Scientist: The target is a helix-turn-helix transcriptional regulator from Bacillaceae, and the site spans helices and their adjoining loops.

The target sequence is: MKAENILGTRLKKLRGEKGFSQKEFGAIFGLTNFQISRYEKGTANPDPDLITKFADYFEVTTDYLLGRVDERDSYISIAFEDGGKEPLSEDEKEHLEEMLKNFRETKKRWLKARGLTEDDL

The starting binder is this nanobody: QVQLVESGGGVVQAGGSLRLSCAASGSTSNIVNMAWYRQAPGNVRRLVAAINNETGYTNYEDSVRGRFTISRDNAENTVSLQMNSLKPEDTAIYYCNVHVWDPSRRRLLDSWGQGTQVTVSS

Folding the sequences together gives this model.
Amino acid sequence: MKAENILGTRLKKLRGEKGFSQKEFGAIFGLTNFQISRYEKGTANPDPDLITKFADYFEVTTDYLLGRVDERDSYISIAFEDGGKEPLSEDEKEHLEEMLKNFRETKKRWLKARGLTEDDL
Amino acid sequence: QVQLVESGGGVVQAGGSLRLSCAASGSTSNIVNMAWYRQAPGNVRRLVAAINNETGYTNYEDSVRGRFTISRDNAENTVSLQMNSLKPEDTAIYYCNVHVWDPSRRRLLDSWGQGTQVTVSS
């Protein structure tokens, strides 16, 4: 079987993983459940801006949503010396995001104490 | 990030009305939508009503359409839920929810209030 509606299939899968009904998912973006249903069935296509918003929400690439790649890239990956790439587990992502968040807050306070901004770096 | 404070819950007779309010504070400049969810005992938390900040479009659960009205005050970052013609099946903990776009992380983050009890007696 060919997945002729790759975008809609992947949207449905990603929405299901979050546990949202079509109405709940649509509400985030100001869309009706009928609009979401049409996107998932492939009877209508979201415009490019909306595709980007979906990708950002699900933390996947637009290439993944559009079917150009089969692998979901996380925004964070570890590259190995042999050129391989290992995606981070969900708990690893949470830890790294928390660490980066804390570092950025410390950096912001450090800059403020010196009368500097990010542009001065 | 965003802190949410709900108010307005309580006990009311069937057929009565309540107005819930939720004030958002903190990093509120990129709020994308504001919503009310509810959770009855033994059930998952489910959408009651939502309003999109960009378009003003509202979504309602079918069982509350025509009885509940969601509204927002942009200047105060406050969302309200006017609940009319209340029924015993509306009894639940009601939660305020917002989604906030974080452009530096390219992420849509959400925040939840602690909930406010609504009890409708027959």

Colleague: All the structures and binding effects we discuss are computed, and none is measured. Numbering runs sequentially along each chain, not by an antibody scheme. Each mutant is made from, and compared with, the best design so far, the incumbent.

Scientist: What does Glu54Leu do in the binder's CDR2 loop?

Colleague: It is predicted to be damaging. Glu54 forms a salt bridge with target Lys53, and the mutant has no reliable placement on the target. Leucine carries no charge, so losing that pairing is the likely cost.

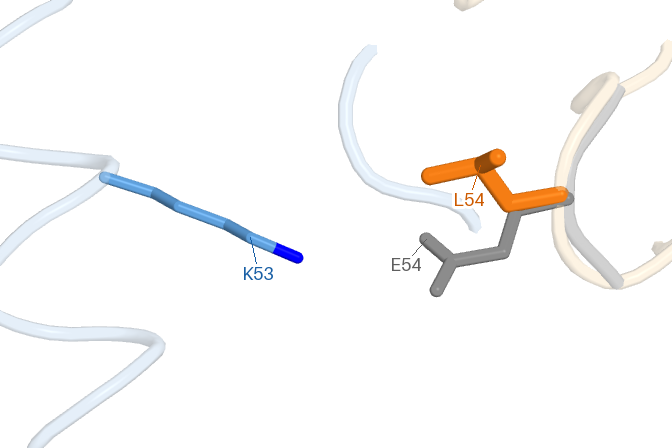
Glu54Leu overlaid on the incumbent's pose near target Lys53, with the old side chain gray, the new one orange and target residues blue. These views use one predicted model apiece and draw its polar contacts as dashes; the discussion ignores those that don't recur across predictions.

Scientist: And His99Lys, in CDR3?

Colleague: That replacement is predicted to be severely damaging. His99 rests against target Ile28, whereas with lysine the binding pose is uncertain. A flexible, charged chain is probably a poor substitute for a ring beside this hydrophobic residue.

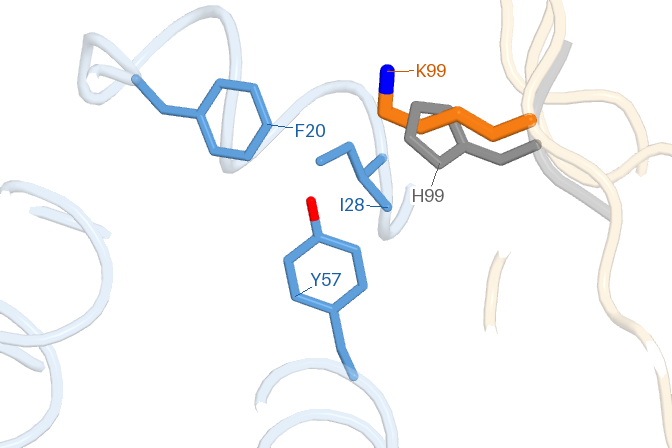
His99Lys with target Phe20, Ile28 and Tyr57.

Scientist: What about Arg106Ser in the same loop?

Colleague: It is predicted to be damaging. Arg106 makes a salt bridge with target Asp56, which the short, neutral serine only grazes. The lost charge pairing may matter in this design.

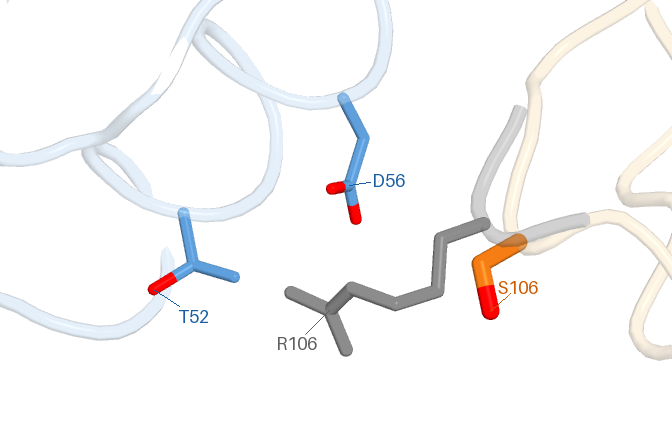
Arg106Ser with target Thr52 and Asp56.

Scientist: How does Asn33Ala/Leu108Trp fare, changing CDR1 and CDR3 together?

Colleague: The pair is predicted to be advantageous, making this mutant the incumbent. Ala33 keeps the asparagine's contact with target Ile28. Leu108 lies against target Tyr57, while the broader tryptophan also reaches target Phe29 and Asp56, plausibly burying more surface. This mutant alone cannot assign credit to either replacement.

Elsewhere, binder Tyr37 gains a hydrogen bond to target Glu24, the binder's own Tyr57 meets target Leu31, and binder Asn59 meets target Lys23. Target Glu24 loses its salt bridge with binder Arg46 and its hydrogen bond with the backbone of binder Leu47. Binder Arg106 loses its bridge to target Asp56.

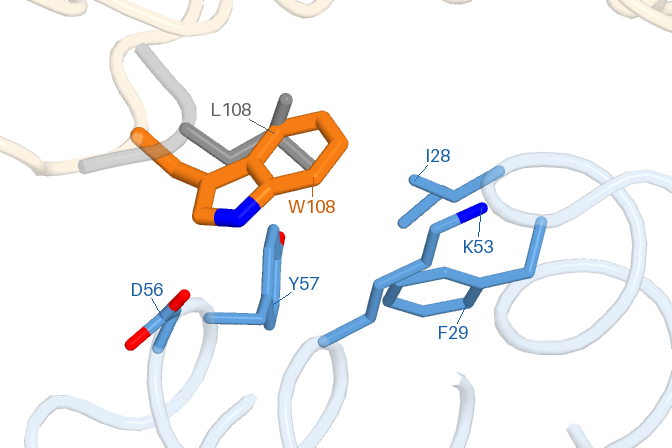
Leu108Trp with target Ile28, Phe29, Lys53, Asp56 and Tyr57.

Scientist: What happens with Asp110Glu in CDR3?

Colleague: It is predicted to be advantageous and is carried forward. The side chain lengthens and keeps its charge, but neither version touches the target consistently, and binder Tyr37 loses its hydrogen bond to target Glu24. The contacts do not explain the gain.

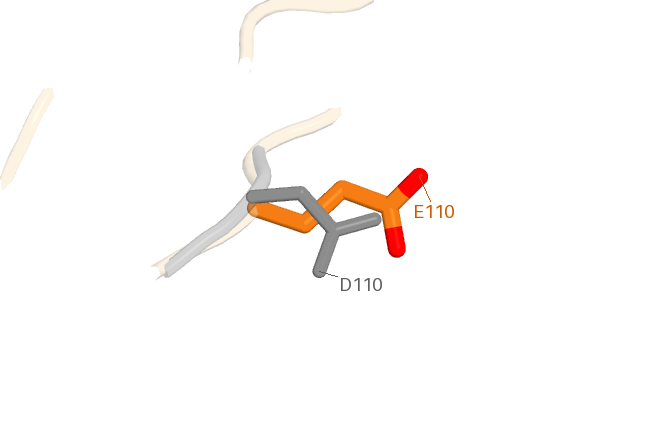
Asp110Glu, with the earlier binder overlaid on the new pose and no target residue near enough to draw.

Scientist: And Asn52Ile in CDR2?

Colleague: This one is predicted to be severely damaging. Asn52 hydrogen-bonds to the backbone of target Ile28 and sits against target Gly30. Isoleucine's branched, nonpolar side chain cannot make that bond, which may be why no dependable pose emerges.

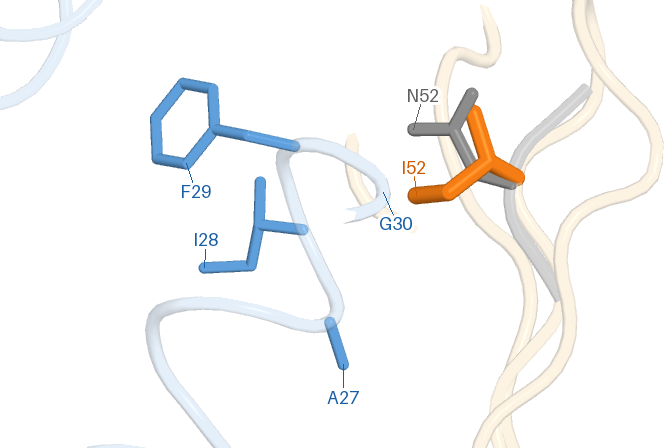
Asn52Ile overlaid on the incumbent's pose, with target Ala27, Ile28, Phe29 and Gly30.

Scientist: What about Arg106Gly/Trp108Leu, both in CDR3?

Colleague: Together they are predicted to be highly damaging. In the incumbent, Arg106 again pairs with target Asp56, and Trp108 covers target Ile28, Phe29, Asp56 and Tyr57. The mutant cannot be placed with confidence. Lost charge, a smaller packing surface and a looser loop could all contribute.

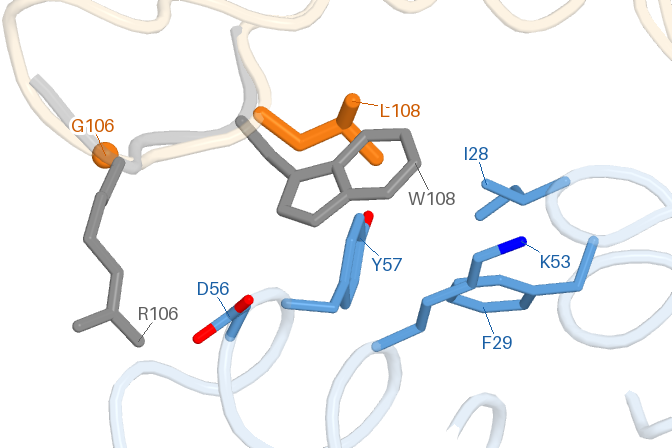
Arg106Gly/Trp108Leu overlaid on the incumbent's pose, with target Ile28, Phe29, Lys53, Asp56 and Tyr57.

Scientist: How does Tyr57Lys fare in the binder's CDR2?

Colleague: It is predicted to be advantageous and joins the incumbent. The tyrosine touches target Gly30 and Thr32, while lysine keeps only Gly30. The backbone of binder Leu47 regains its hydrogen bond to target Glu24, and binder Asn59 leaves target Lys23. The benefit may come from a shift in how the binder sits, since the local contacts do not account for it.

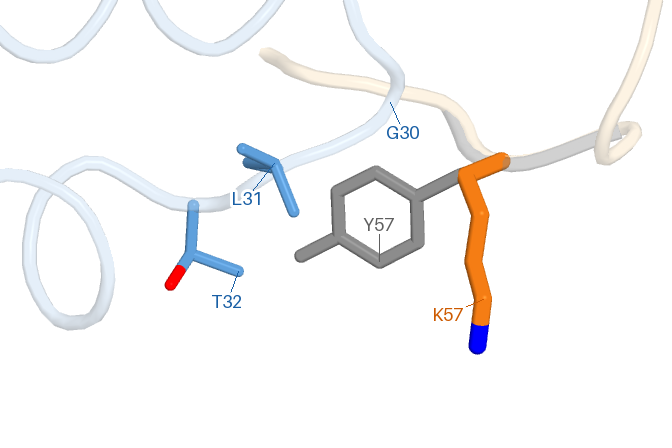
Binder Tyr57Lys with target Gly30, Leu31 and Thr32.

Scientist: What does Trp101Arg do in CDR3?

Colleague: It is predicted to be tolerated, with no clear change, so Trp101 stays. Tryptophan lies against target Asp56. Arginine forms a salt bridge there and touches target Lys53, as binder Trp108 now does too. Repulsion between the arginine and that lysine may cancel the gains.

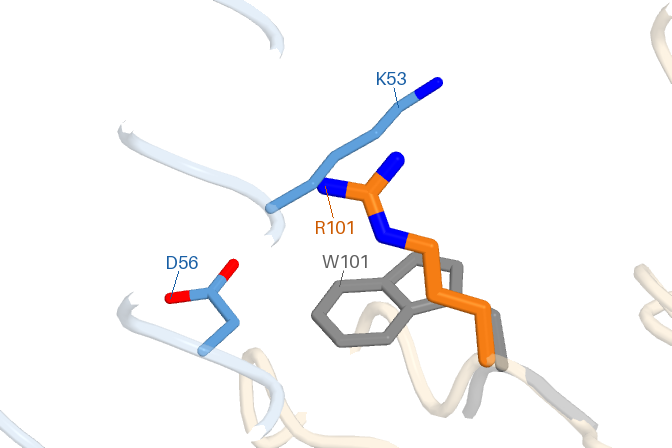
Trp101Arg with target Lys53 and Asp56.

Scientist: And Ala50Gly/Arg106Lys, in CDR2 and CDR3?

Colleague: The combination is predicted to be tolerated but neutral, and the incumbent stands. Ala50 only brushes target Ala27, and Arg106 now only brushes target Asp56. Neither new residue holds a lasting contact, so there seems to be little to lose.

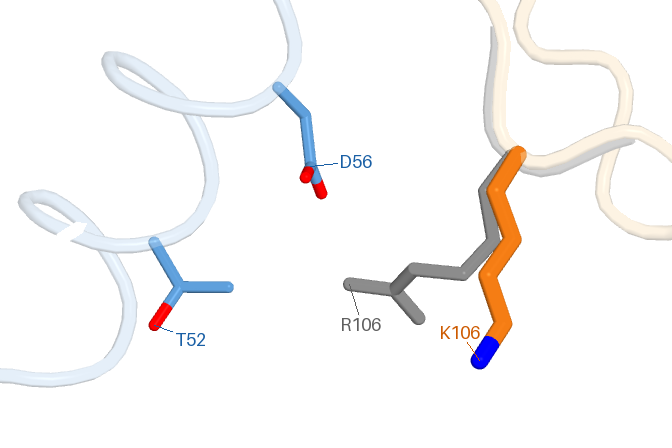
Arg106Lys with target Thr52 and Asp56.

Scientist: What about Asn59Leu in CDR2?

Colleague: Leucine here is predicted to be damaging. It keeps the asparagine's contact with target Ala27 and adds target Thr32, but binder Lys57 loses touch with target Gly30. The new contact may not repay the disturbance to its neighbour or the loss of a polar group.

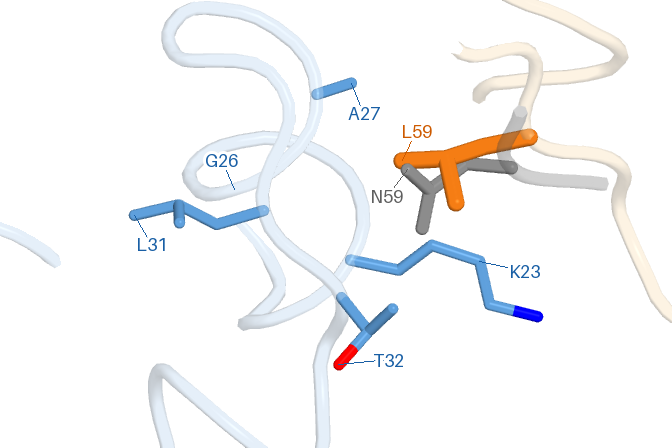
Asn59Leu with target Lys23, Gly26, Ala27, Leu31 and Thr32.

Scientist: How does Asn52Gln/His99Trp fare, across CDR2 and CDR3?

Colleague: It is predicted to be severely damaging, with no trustworthy pose. In the incumbent, Asn52 bonds to the backbone of target Ile28, while His99 touches target Ile28 and Tyr57 and hydrogen-bonds to the latter. Both replacements are larger and could spoil that geometry, though their effects cannot be separated.

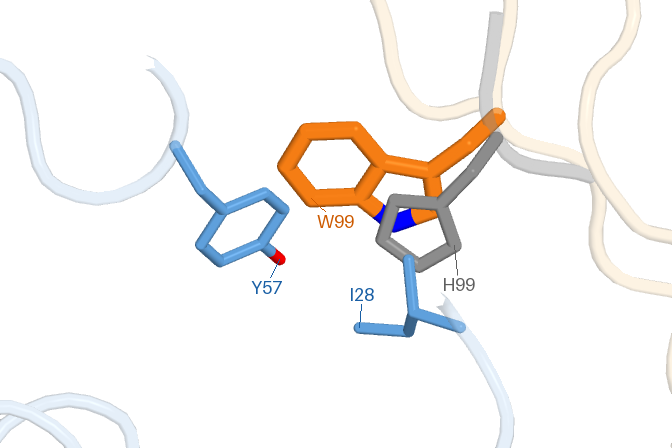
His99Trp overlaid on the incumbent's pose, with target Ile28 and Tyr57.

Scientist: And Lys57Arg in CDR2?

Colleague: That swap is predicted to be tolerated, making little difference, so lysine remains. Both side chains are long and positive, and both rest on target Gly30, which probably makes them interchangeable.

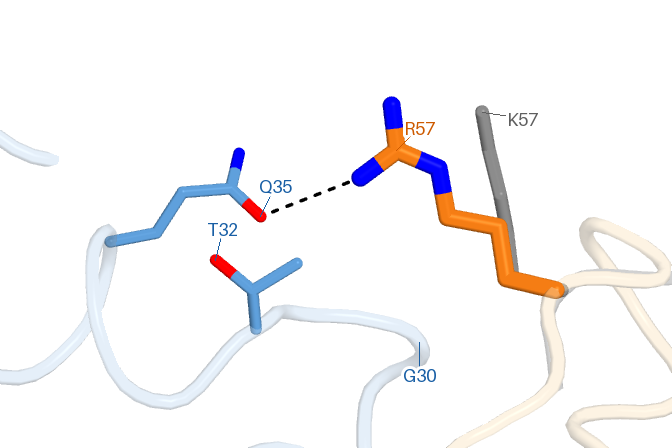
Lys57Arg with target Gly30, Thr32 and Gln35.

Scientist: What happens with Asn52Gly/Arg106Phe, in CDR2 and CDR3?

Colleague: This mutant is predicted to be highly damaging, and its placement is uncertain. Glycine removes the side chain that bonds to target Ile28 and touches target Gly30, while phenylalanine replaces an arginine that hardly reaches target Asp56. Position 52 is the likelier cause, but the pair does not prove it.

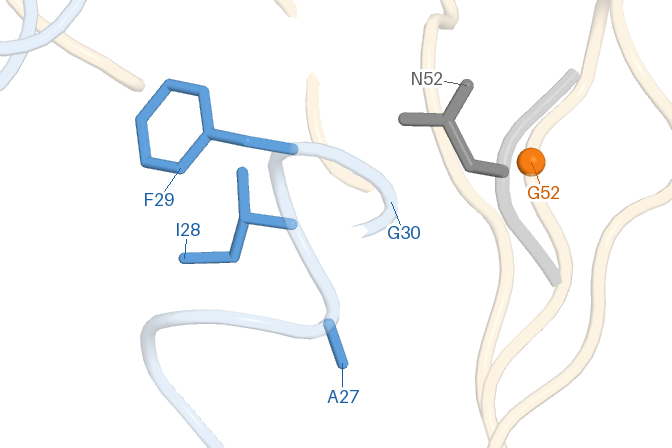
Asn52Gly overlaid on the incumbent's pose, with target Ala27, Ile28, Phe29 and Gly30.

Scientist: What does Ala33Gly do in CDR1?

Colleague: It is predicted to be severely damaging. Alanine's methyl group sits against target Ile28, and without it no convincing pose appears. Glycine may both leave a gap and make the backbone too flexible.

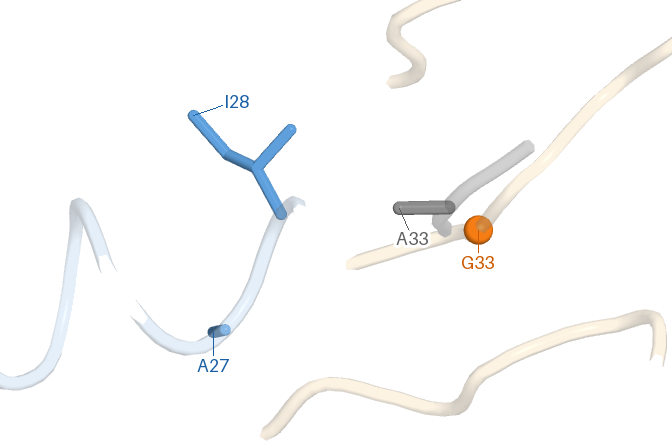
Ala33Gly overlaid on the incumbent's pose, with target Ala27 and Ile28.

Scientist: And Arg106Leu in CDR3?

Colleague: Leucine is predicted to be tolerated, about level with the incumbent, and is not adopted. Arginine only skims target Asp56, and leucine has no persistent contact. Serine's earlier cost probably reflects a salt bridge that the starting design has and this incumbent lacks.

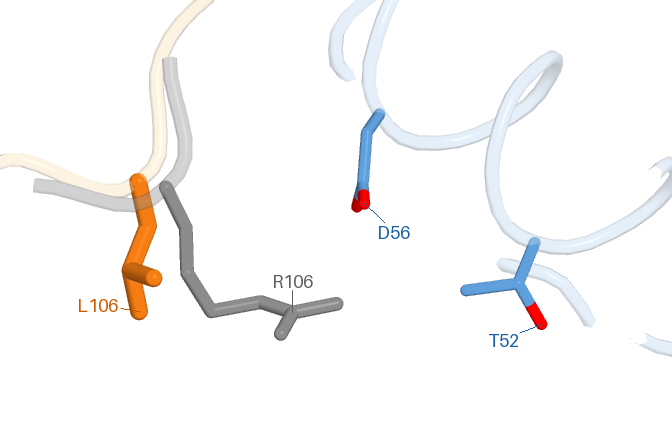
Arg106Leu with target Thr52 and Asp56.

Scientist: What about Trp108Leu by itself?

Colleague: Alone, it is predicted to be severely damaging. From CDR3, Trp108 spans target Ile28, Phe29, Asp56 and Tyr57, whereas leucine reaches only Tyr57. Binder His99 also loses its packing and hydrogen bond with that tyrosine, although binder Arg107 gains packing against target Glu59. This isolates position 108 and suggests that the large ring both covers the patch and supports His99.

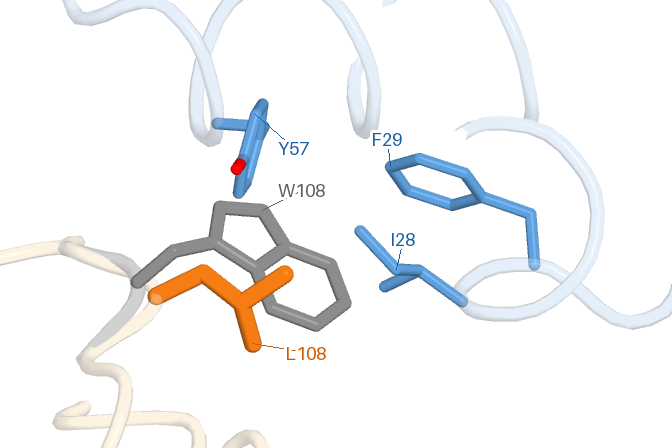
Trp108Leu, with the earlier binder overlaid on the new pose beside target Ile28, Phe29 and Tyr57.

Scientist: Which design is best overall?

Colleague: The one carrying Asn33Ala/Tyr57Lys/Leu108Trp/Asp110Glu, which is predicted to be far better than the start and has a confidently modelled interface.

Its sequence is: QVQLVESGGGVVQAGGSLRLSCAASGSTSNIVAMAWYRQAPGNVRRLVAAINNETGKTNYEDSVRGRFTISRDNAENTVSLQMNSLKPEDTAIYYCNVHVWDPSRRRWLESWGQGTQVTVSS

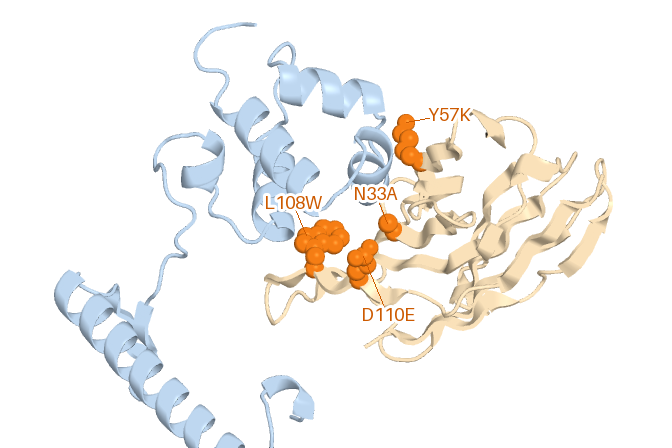
The final complex, with the target pale blue, the binder pale orange and side chains that differ from the start as orange spheres.

Scientist: So what does this target want from a binder?

Colleague: The predictions favor close coverage of target Ile28, Phe29 and Tyr57. On the binder, that means a large aromatic at 108, a small side chain such as alanine at 33, histidine at 99 for packing and hydrogen bonding, and asparagine at 52 to bond with the target backbone.

Around that patch they favor complementary charges: binder Glu54 with target Lys53 and, judging from contacts alone, binder Arg46, Asp62 and Arg107 with target Glu24, Lys23 and Glu59, respectively. The framework also contributes backbone hydrogen bonds from binder Leu47 and Tyr60. Lysine or arginine suits binder position 57, and glutamate is preferred at 110 for unclear reasons. Position 101 accepts tryptophan or arginine, and 106 appears permissive when its salt bridge is absent.

The binder replacements the predictions disfavor are leucine at 54, 59 or 108, glycine at 33, and those that disturb the size or hydrogen bonding of Asn52 and His99.